Researcher: Which surface of the bacterial mRNA interferase YafQ does this nanobody cover?

The target sequence is: MNDDLKPVLVALATDQPLDVRYRDHDLSGDWAGYRECHIKPDLLLIYRKSDADTLRLARLGSHSELFG

The starting binder is: QWQLVESGGGLVQAGGSLRLSCTASGFTLSDRLTGWYRQTAGNEREWVAFILDADTINYADSVKGRFTISRDNAKNTVYLQMNSLKPEDTAVYYCATFDINGVRLGDLDRYWGQGTPVTVSS

Predicted structure:
């Protein structure tokens, strides 16, 4: 597992709040209902907690790869 | 075919100790995020502790210093050692696991055991 990704996935899977440094926030538009956080400055995770038992990982990549 | 089975629950007096076991069959726990949750009647399940590896262990504030989570990979079992038990610890205790080992897009599902009841009398 990527060492930068591991703390974020553990927090999301255990329903713990993400550290503010990850800049976790809601998305809008085509991604309404999803959230984005910054694993590191140019590595973004787009995710959704579909229900109490499912964590959906939709995209992982740089800003230009995901939005460019 | 895949099973996750909790055991070790029971009736204990306040101040006492219990060790819960969570044993997997059909898959291995060694690389999975595994945790203990508990549920009282009329409430949602609350997180108690989790373990991924020796450096990735955490506890809810209400149990820190009293409960210890550990894993025995040879027995494919995760334990919850519960010491200094209080009546407030009375609940059904559930083991749950996530496979977060692969960095893959898609759905990561939490898998639950059946639960083991713990009653702490005063």
């Amino acid at each position: 597992m990527n060492d930068d990704l591991k703390p974020v996935l553990v927090a999301l899977a255990t329903d713990q709040p993400l550290d503010v440094r990850y800049r976790d926030h809601d998305l809008s538009g085509d991604w309404a209902g999803y959230r984005e956080c910054h694993i590191k400055p140019d590595l973004l995770l787009i995710y959704r907690k579909s229900d109490a038992d499912t964590l959906r990982l939709a995209r992982l990549g740089s800003h230009s790869e995901l939005f460019g | 075919q895949w099973q996750l089975v909790e055991s070790g629950g029971g009736l204990v007096q306040a101040g006492g100790s219990l060790r819960l076991s969570c044993t997997a069959s059909g898959f291995t726990l060694s690389d999975r995020l595994t945790g203990w949750y508990r549920q009282t009647a009329g409430n949602e399940r609350e997180w108690v502790a989790f373990i991924l590896d020796a450096d990735t262990i955490n506890y809810a504030d209400s149990v820190k210093g009293r409960f210890t989570i550990s894993r025995d990979n040879a027995k494919n079992t995760v334990y919850l050692q519960m010491n200094s038990l209080k009546p407030e610890d009375t609940a059904v205790y559930y083991c749950a696991t996530f496979d977060i080992n692969g960095v893959r897009l898609g759905d990561l599902d939490r898998y639950w055991g059946q639960g083991t009841p713990v009653t702490v009398s005063s």

Modeller: It covers a target helix running from K6 to T14, the strand from T54 to R59, and nearby loops carrying the acidic D15 and D53. The binder's CDR1 and CDR2 lie against the helix, while CDR3 pairs with the strand through backbone hydrogen bonds. All structures here are computed models, and the outcomes are predicted from them rather than measured.

Researcher: Let's compare each mutant with the best design so far, the parent sequence. What does the binder swap T56W do?

Modeller: T56, in CDR2, hydrogen-bonds to target K6. Predicted affinity is about the same, so the parent sequence stays. Tryptophan rests against target K6, P7 and V10, and that packing may just offset the lost bond.

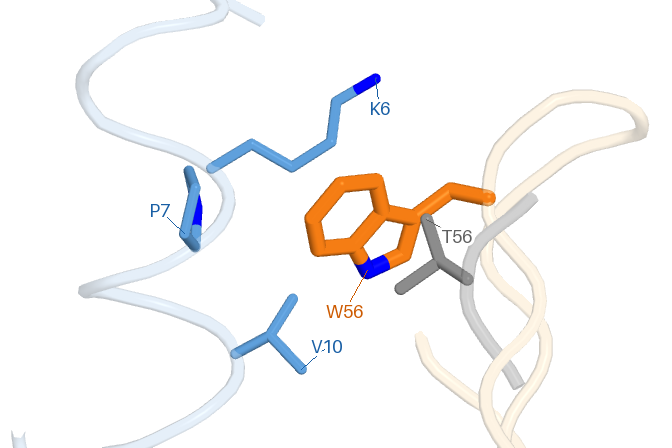
T56W beside target K6, P7 and V10, with the old side chain gray, the new one orange and target residues blue. Here and below, any dashes link polar atoms that lie close in one sampled model; the discussion ignores those that don't recur across predictions.

Researcher: What about R104V/D109R, in CDR3?

Modeller: R104 only grazes target L57, and D109 hydrogen-bonds to target T54. The pair is expected to enhance affinity and is carried forward. The new residues make the same contacts, which leaves the gain unexplained. Removing a negative charge near target D53 may contribute.

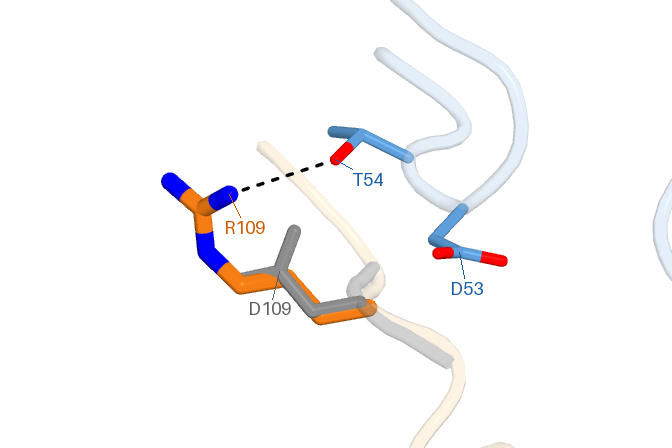
D109R with target D53 and T54.

Researcher: And F50G/R110N?

Modeller: F50, in CDR2, covers target V10 and T14. R110, in CDR3, forms salt bridges with target D15 and D53 and bonds to the backbone at A52 and D53. Predicted affinity is far lower, and no reliable binding pose emerges. Losing either the aromatic packing or the charge pairing could be responsible.

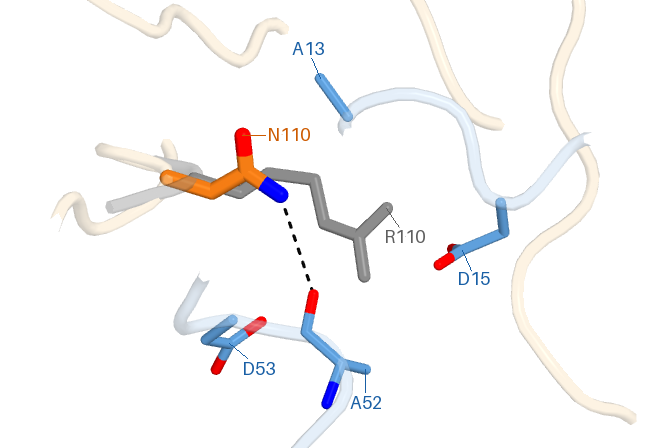
R110N with target A13, D15, A52 and D53.

Researcher: How does R110Y fare alone?

Modeller: It replaces the arginine bridging target D15 and D53. The mutant performs about equally in silico and is not kept. Tyrosine retains the backbone bond to target D53, lies against A13 and hydrogen-bonds to that alanine's backbone, which plausibly compensates for the salt bridges.

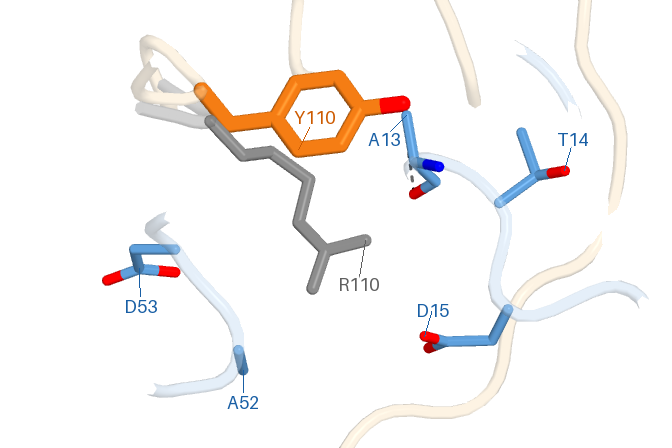
R110Y among target A13, T14, D15, A52 and D53.

Researcher: What happens with L105I/R110Y?

Modeller: Besides that arginine, this changes CDR3's L105, which lies across target L57, A58 and R59. Expected affinity is essentially unchanged, and the parent sequence stands. Isoleucine keeps those contacts and reaches target L60, while tyrosine again bonds to target A13. The strand seems to accept either branched hydrophobic side chain.

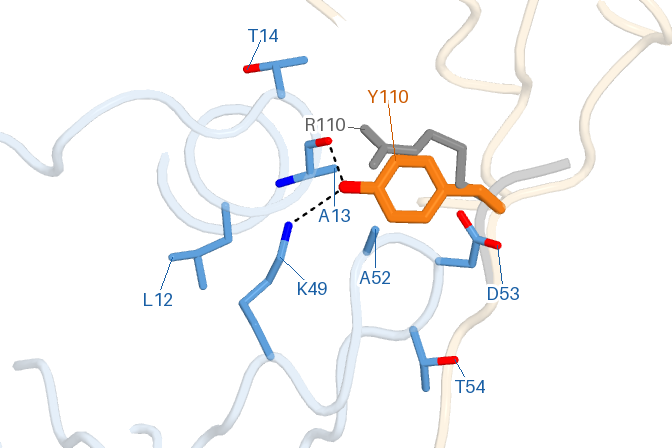
R110Y near target A13, A52, D53 and T54.

Researcher: And R110F?

Modeller: Again the residue pairing with target D15 and D53 is replaced. This swap is expected to reduce affinity. Phenylalanine touches target A13 and D53 and keeps the backbone pairing, but lacks tyrosine's hydroxyl for bonding to A13. The comparison suggests that packing alone cannot replace a side-chain hydrogen bond here.

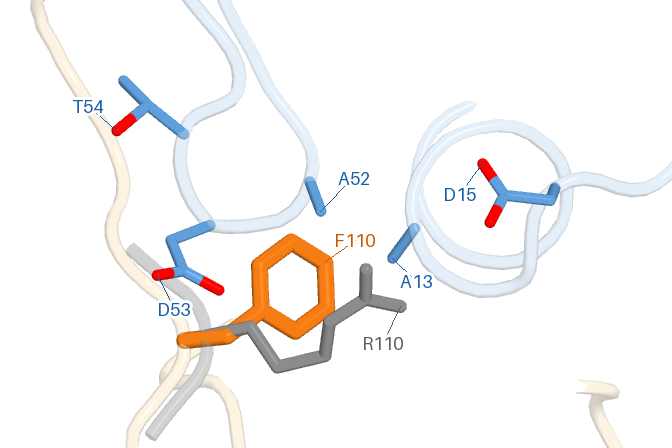
R110F beside target A13, D15 and D53.

Researcher: What does N101W/L105S do?

Modeller: N101, in CDR3, brushes target M1, and L105 covers target L57 through R59. The mutant underperforms in silico. Tryptophan settles against target M1, but serine hardly reaches L57 and A58. Lost hydrophobic cover on the strand is a likely cause, although neither swap is seen alone.

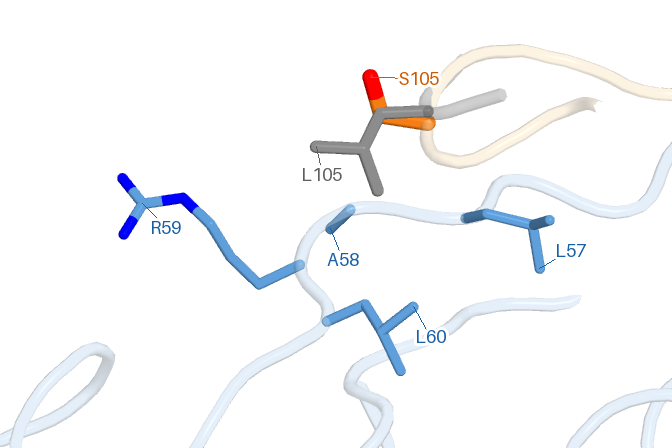
L105S along target L57, A58, R59 and L60.

Researcher: How about R110D?

Modeller: This reverses the charge facing target D15 and D53. It is expected to hurt severely, and the binder cannot be placed with confidence. Aspartate is probably repelled by those acids, and its side chain cannot donate arginine's hydrogen bonds.

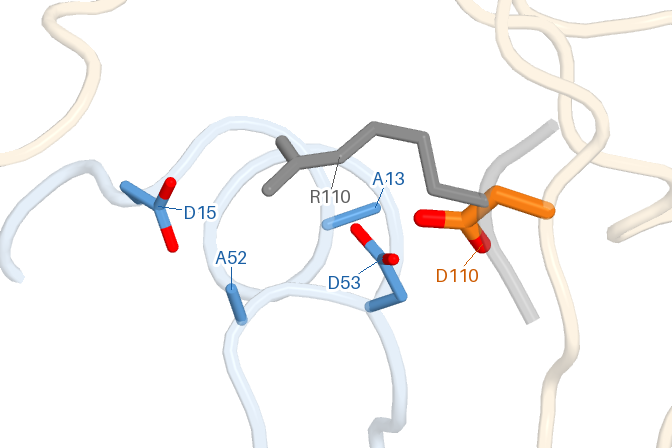
R110D with target A13, D15, A52 and D53.

Researcher: What comes of L108N/R110Y?

Modeller: L108, in CDR3, pairs with the backbone of target L55 and rests on L55 and L57, while R110 holds the target's acidic loops. This mutant outperforms in silico and becomes the parent sequence. Asparagine keeps the pairing and adds a side-chain hydrogen bond to target L55's backbone. Tyrosine bonds to target A13 and touches D53 and T54. Since R110Y alone is neutral, the gain probably comes from asparagine securing the strand edge.

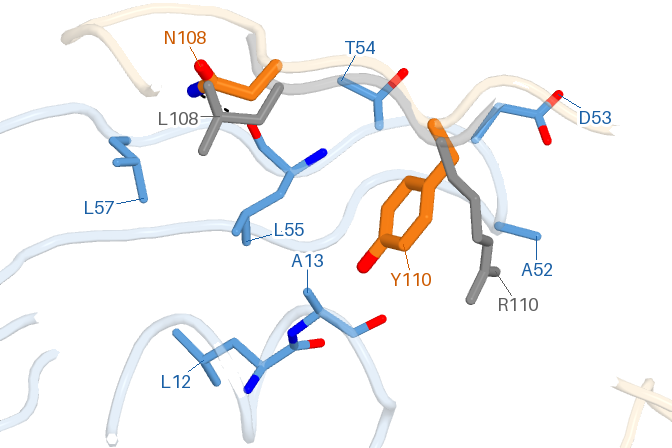
L108N/R110Y with target A13, D53, T54, L55 and L57.

Researcher: From there, what does Y110D do?

Modeller: Y110 bonds to target A13's backbone and leans on A13, D53 and T54. Predicted affinity drops sharply, with no dependable pose. As with R110D, a short acid seems poorly suited to this acidic neighbourhood.

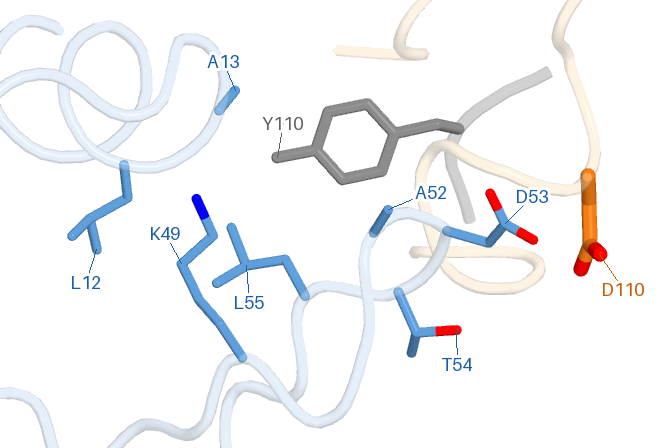
Y110D laid onto the parent sequence's pose, with target A13, A52, D53 and T54.

Researcher: And N108L/Y110W?

Modeller: The old side chains bond to the target backbone, N108 at L55 and Y110 at A13. Together the swaps are expected to hurt. Tryptophan still bonds to target A13 and also touches T14, whereas leucine contacts target L57 and keeps only the backbone pairing with L55. Losing asparagine's bond may explain the result, though tryptophan's bulk could also matter.

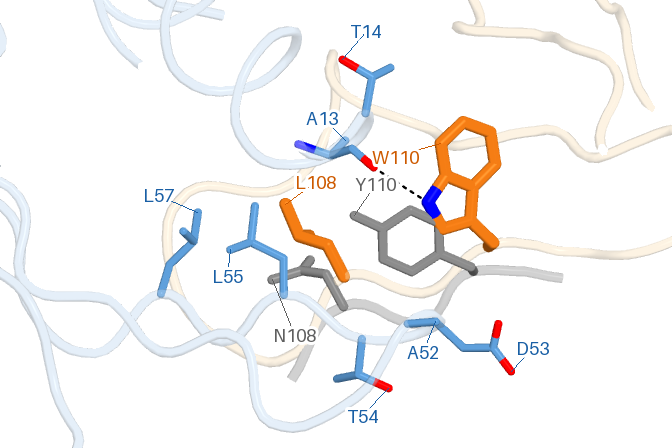
N108L/Y110W beside target A13, T14, D53, L55 and L57.

Researcher: What about N108W?

Modeller: N108 holds target L55 through both backbone and side chain. The mutant underperforms by a wide margin in silico and yields no trustworthy complex. A large indole probably cannot fit where the two backbones run so close.

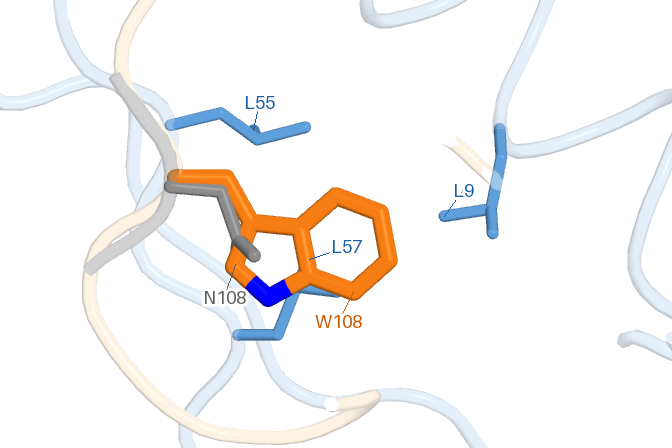
N108W with target L9, L55 and L57.

Researcher: How does F98I/D107R compare?

Modeller: Both are in CDR3, where F98 contacts target A13 and L55, and D107 touches target T54 and forms a salt bridge with R56. Predicted affinity is lower. Isoleucine scarcely reaches the ring's former partners, and arginine finds no stable contact. Lost packing and a positive charge near target R56 are both plausible costs.

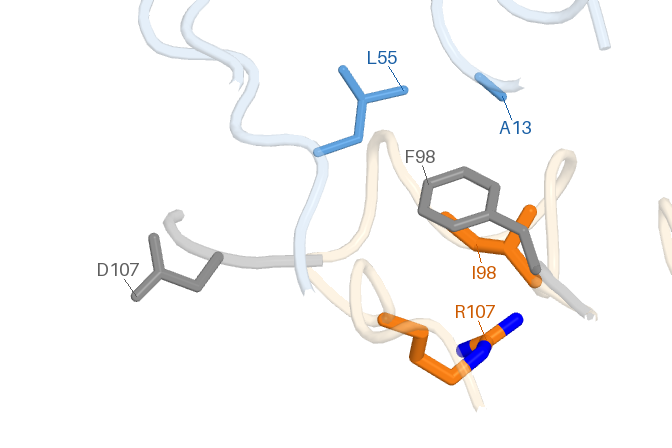
F98I/D107R with target A13 and L55, the old binder laid onto the new pose.

Researcher: What if the swap is R109D?

Modeller: R109 hydrogen-bonds to target T54. Restoring the starting aspartate is expected to reduce affinity greatly, and the pose becomes uncertain. Repulsion from target D53 is a reasonable explanation. This single swap also suggests that position 109 contributes to the earlier gain from R104V/D109R.

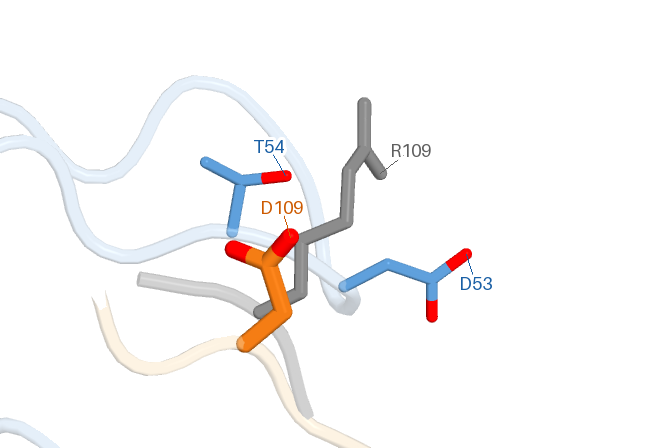
R109D laid onto the parent sequence's pose, with target D53 and T54.

Researcher: And Y110R?

Modeller: Y110 sits against target A13, D53 and T54, bonding to A13's backbone. The return to arginine is expected to help, and this becomes the parent sequence. Arginine bonds to the backbone of target A13 and A52 and forms a salt bridge with D15. Binder D53 also regains its bridge to target K6. Combining hydrogen bonds with complementary charge probably gives the advantage, but context matters, since arginine and tyrosine are level when binder position 108 is leucine.

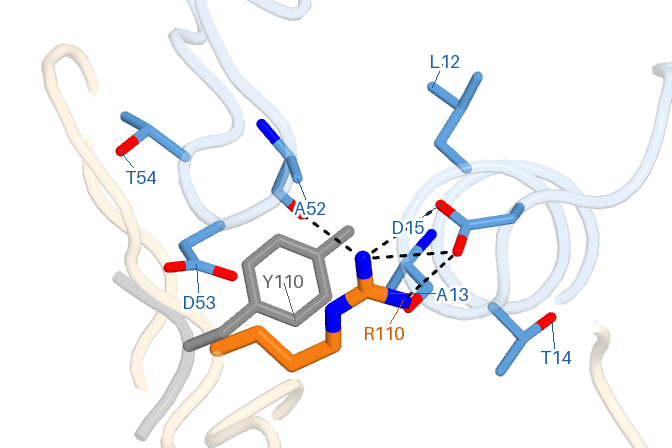
Y110R among target A13, D15, A52 and D53.

Researcher: What does N108L/R110I do?

Modeller: N108 bonds to target L55, and R110 to target A13, D15, A52 and D53. Predicted affinity is much lower. Both replacements keep their backbone pairing, with leucine against target L55 and L57 and isoleucine against D53. Neither side chain can hydrogen-bond, so the combined loss of polar anchors is the likely cost.

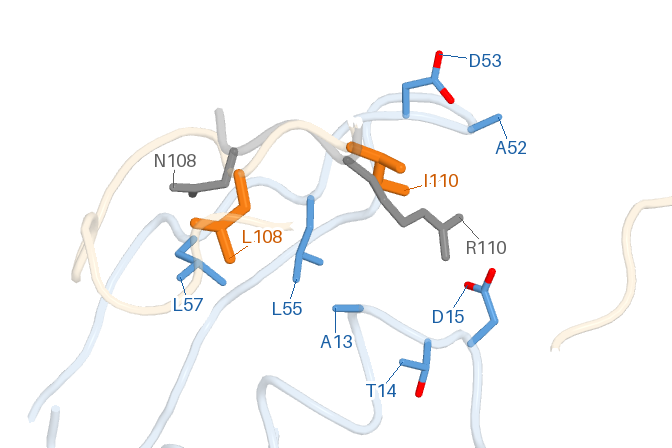
N108L/R110I with target A13, D15, D53, L55 and L57.

Researcher: How about V104R/R110Y?

Modeller: V104 has only glancing contact with target L57, while R110 pairs with target D15. The mutant underperforms in silico. Arginine at 104 remains peripheral, and tyrosine keeps the bond to target A13 but loses those to D15 and A52. R110Y alone recreates the previous parent sequence, so it could account for the decline without any effect from V104R.

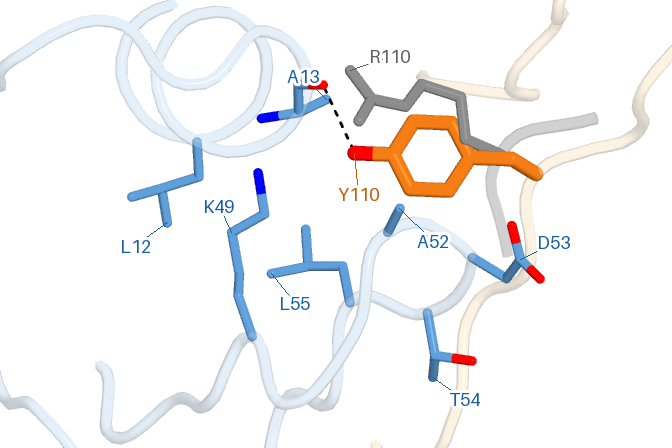
R110Y beside target A13, A52, D53 and T54.

Researcher: And I100L/R109T?

Modeller: I100, in CDR3, nestles against target M1, L9 and V10, and R109 bonds to target T54. These swaps are expected to hurt badly. Leucine loses contact with target V10, and threonine touches target D53 without bonding to T54. Losing that bond and the positive charge may matter most, but the effects are not separated.

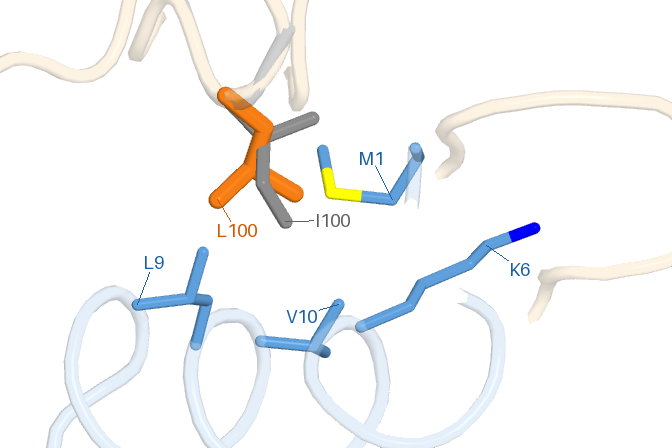
I100L with target M1, K6, L9 and V10.

Researcher: What about I100L/R110F?

Modeller: I100 contacts target M1, L9 and V10, and R110's side chain engages target A13, D15 and A52. Predicted affinity is lower. Here leucine preserves isoleucine's contacts, while phenylalanine rests on target A13 and D53 without side-chain bonds. That points toward R110F, which is also unfavorable alone in an earlier parent sequence.

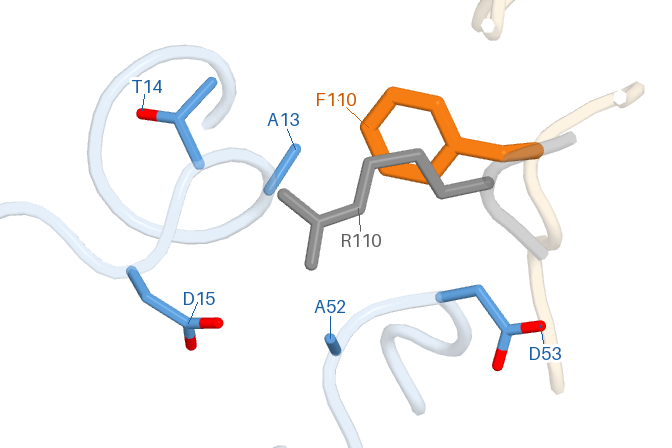
R110F near target A13, T14, D15, A52 and D53.

Researcher: Which design ranks highest overall?

Modeller: The one carrying R104V/L108N/D109R, with the original arginine at 110. Its predicted affinity is far higher than the starting binder's, and its interface is modelled with confidence.

Its sequence is: QWQLVESGGGLVQAGGSLRLSCTASGFTLSDRLTGWYRQTAGNEREWVAFILDADTINYADSVKGRFTISRDNAKNTVYLQMNSLKPEDTAVYYCATFDINGVVLGDNRRYWGQGTPVTVSS

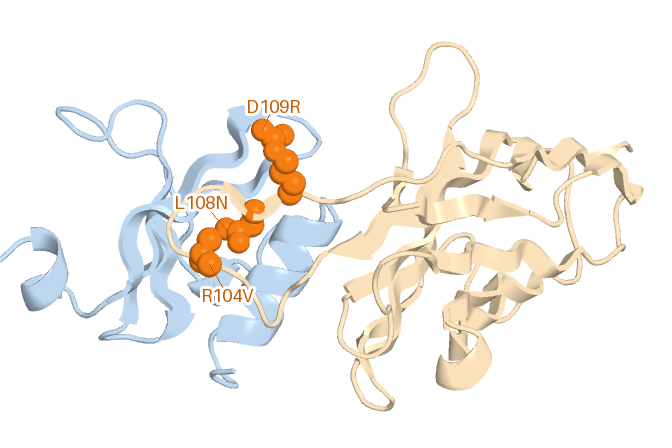
The whole final complex, with the target pale blue, the binder pale orange and side chains that differ from the start as orange spheres.

Researcher: So what does this target want from a binder?

Modeller: The predictions favor a CDR3 that pairs with the target strand and reinforces that pairing with polar side chains. At binder position 108 they favor asparagine, which bonds to target L55's backbone, and at 109 arginine, beside target D53 and T54. At 110 they favor a long hydrogen-bond donor, with arginine best alongside N108 and tyrosine the nearest alternative.

Around that core, the favored design keeps binder D107 paired with target R56 and a branched hydrophobic residue at 105. Binder L33, F50, F98 and I100 cover the target helix. Support for these positions is less direct, coming from contacts or combined swaps.

The predictions argue most clearly against aspartate at binder 109 or 110, tryptophan at 108, and purely hydrophobic side chains at 110.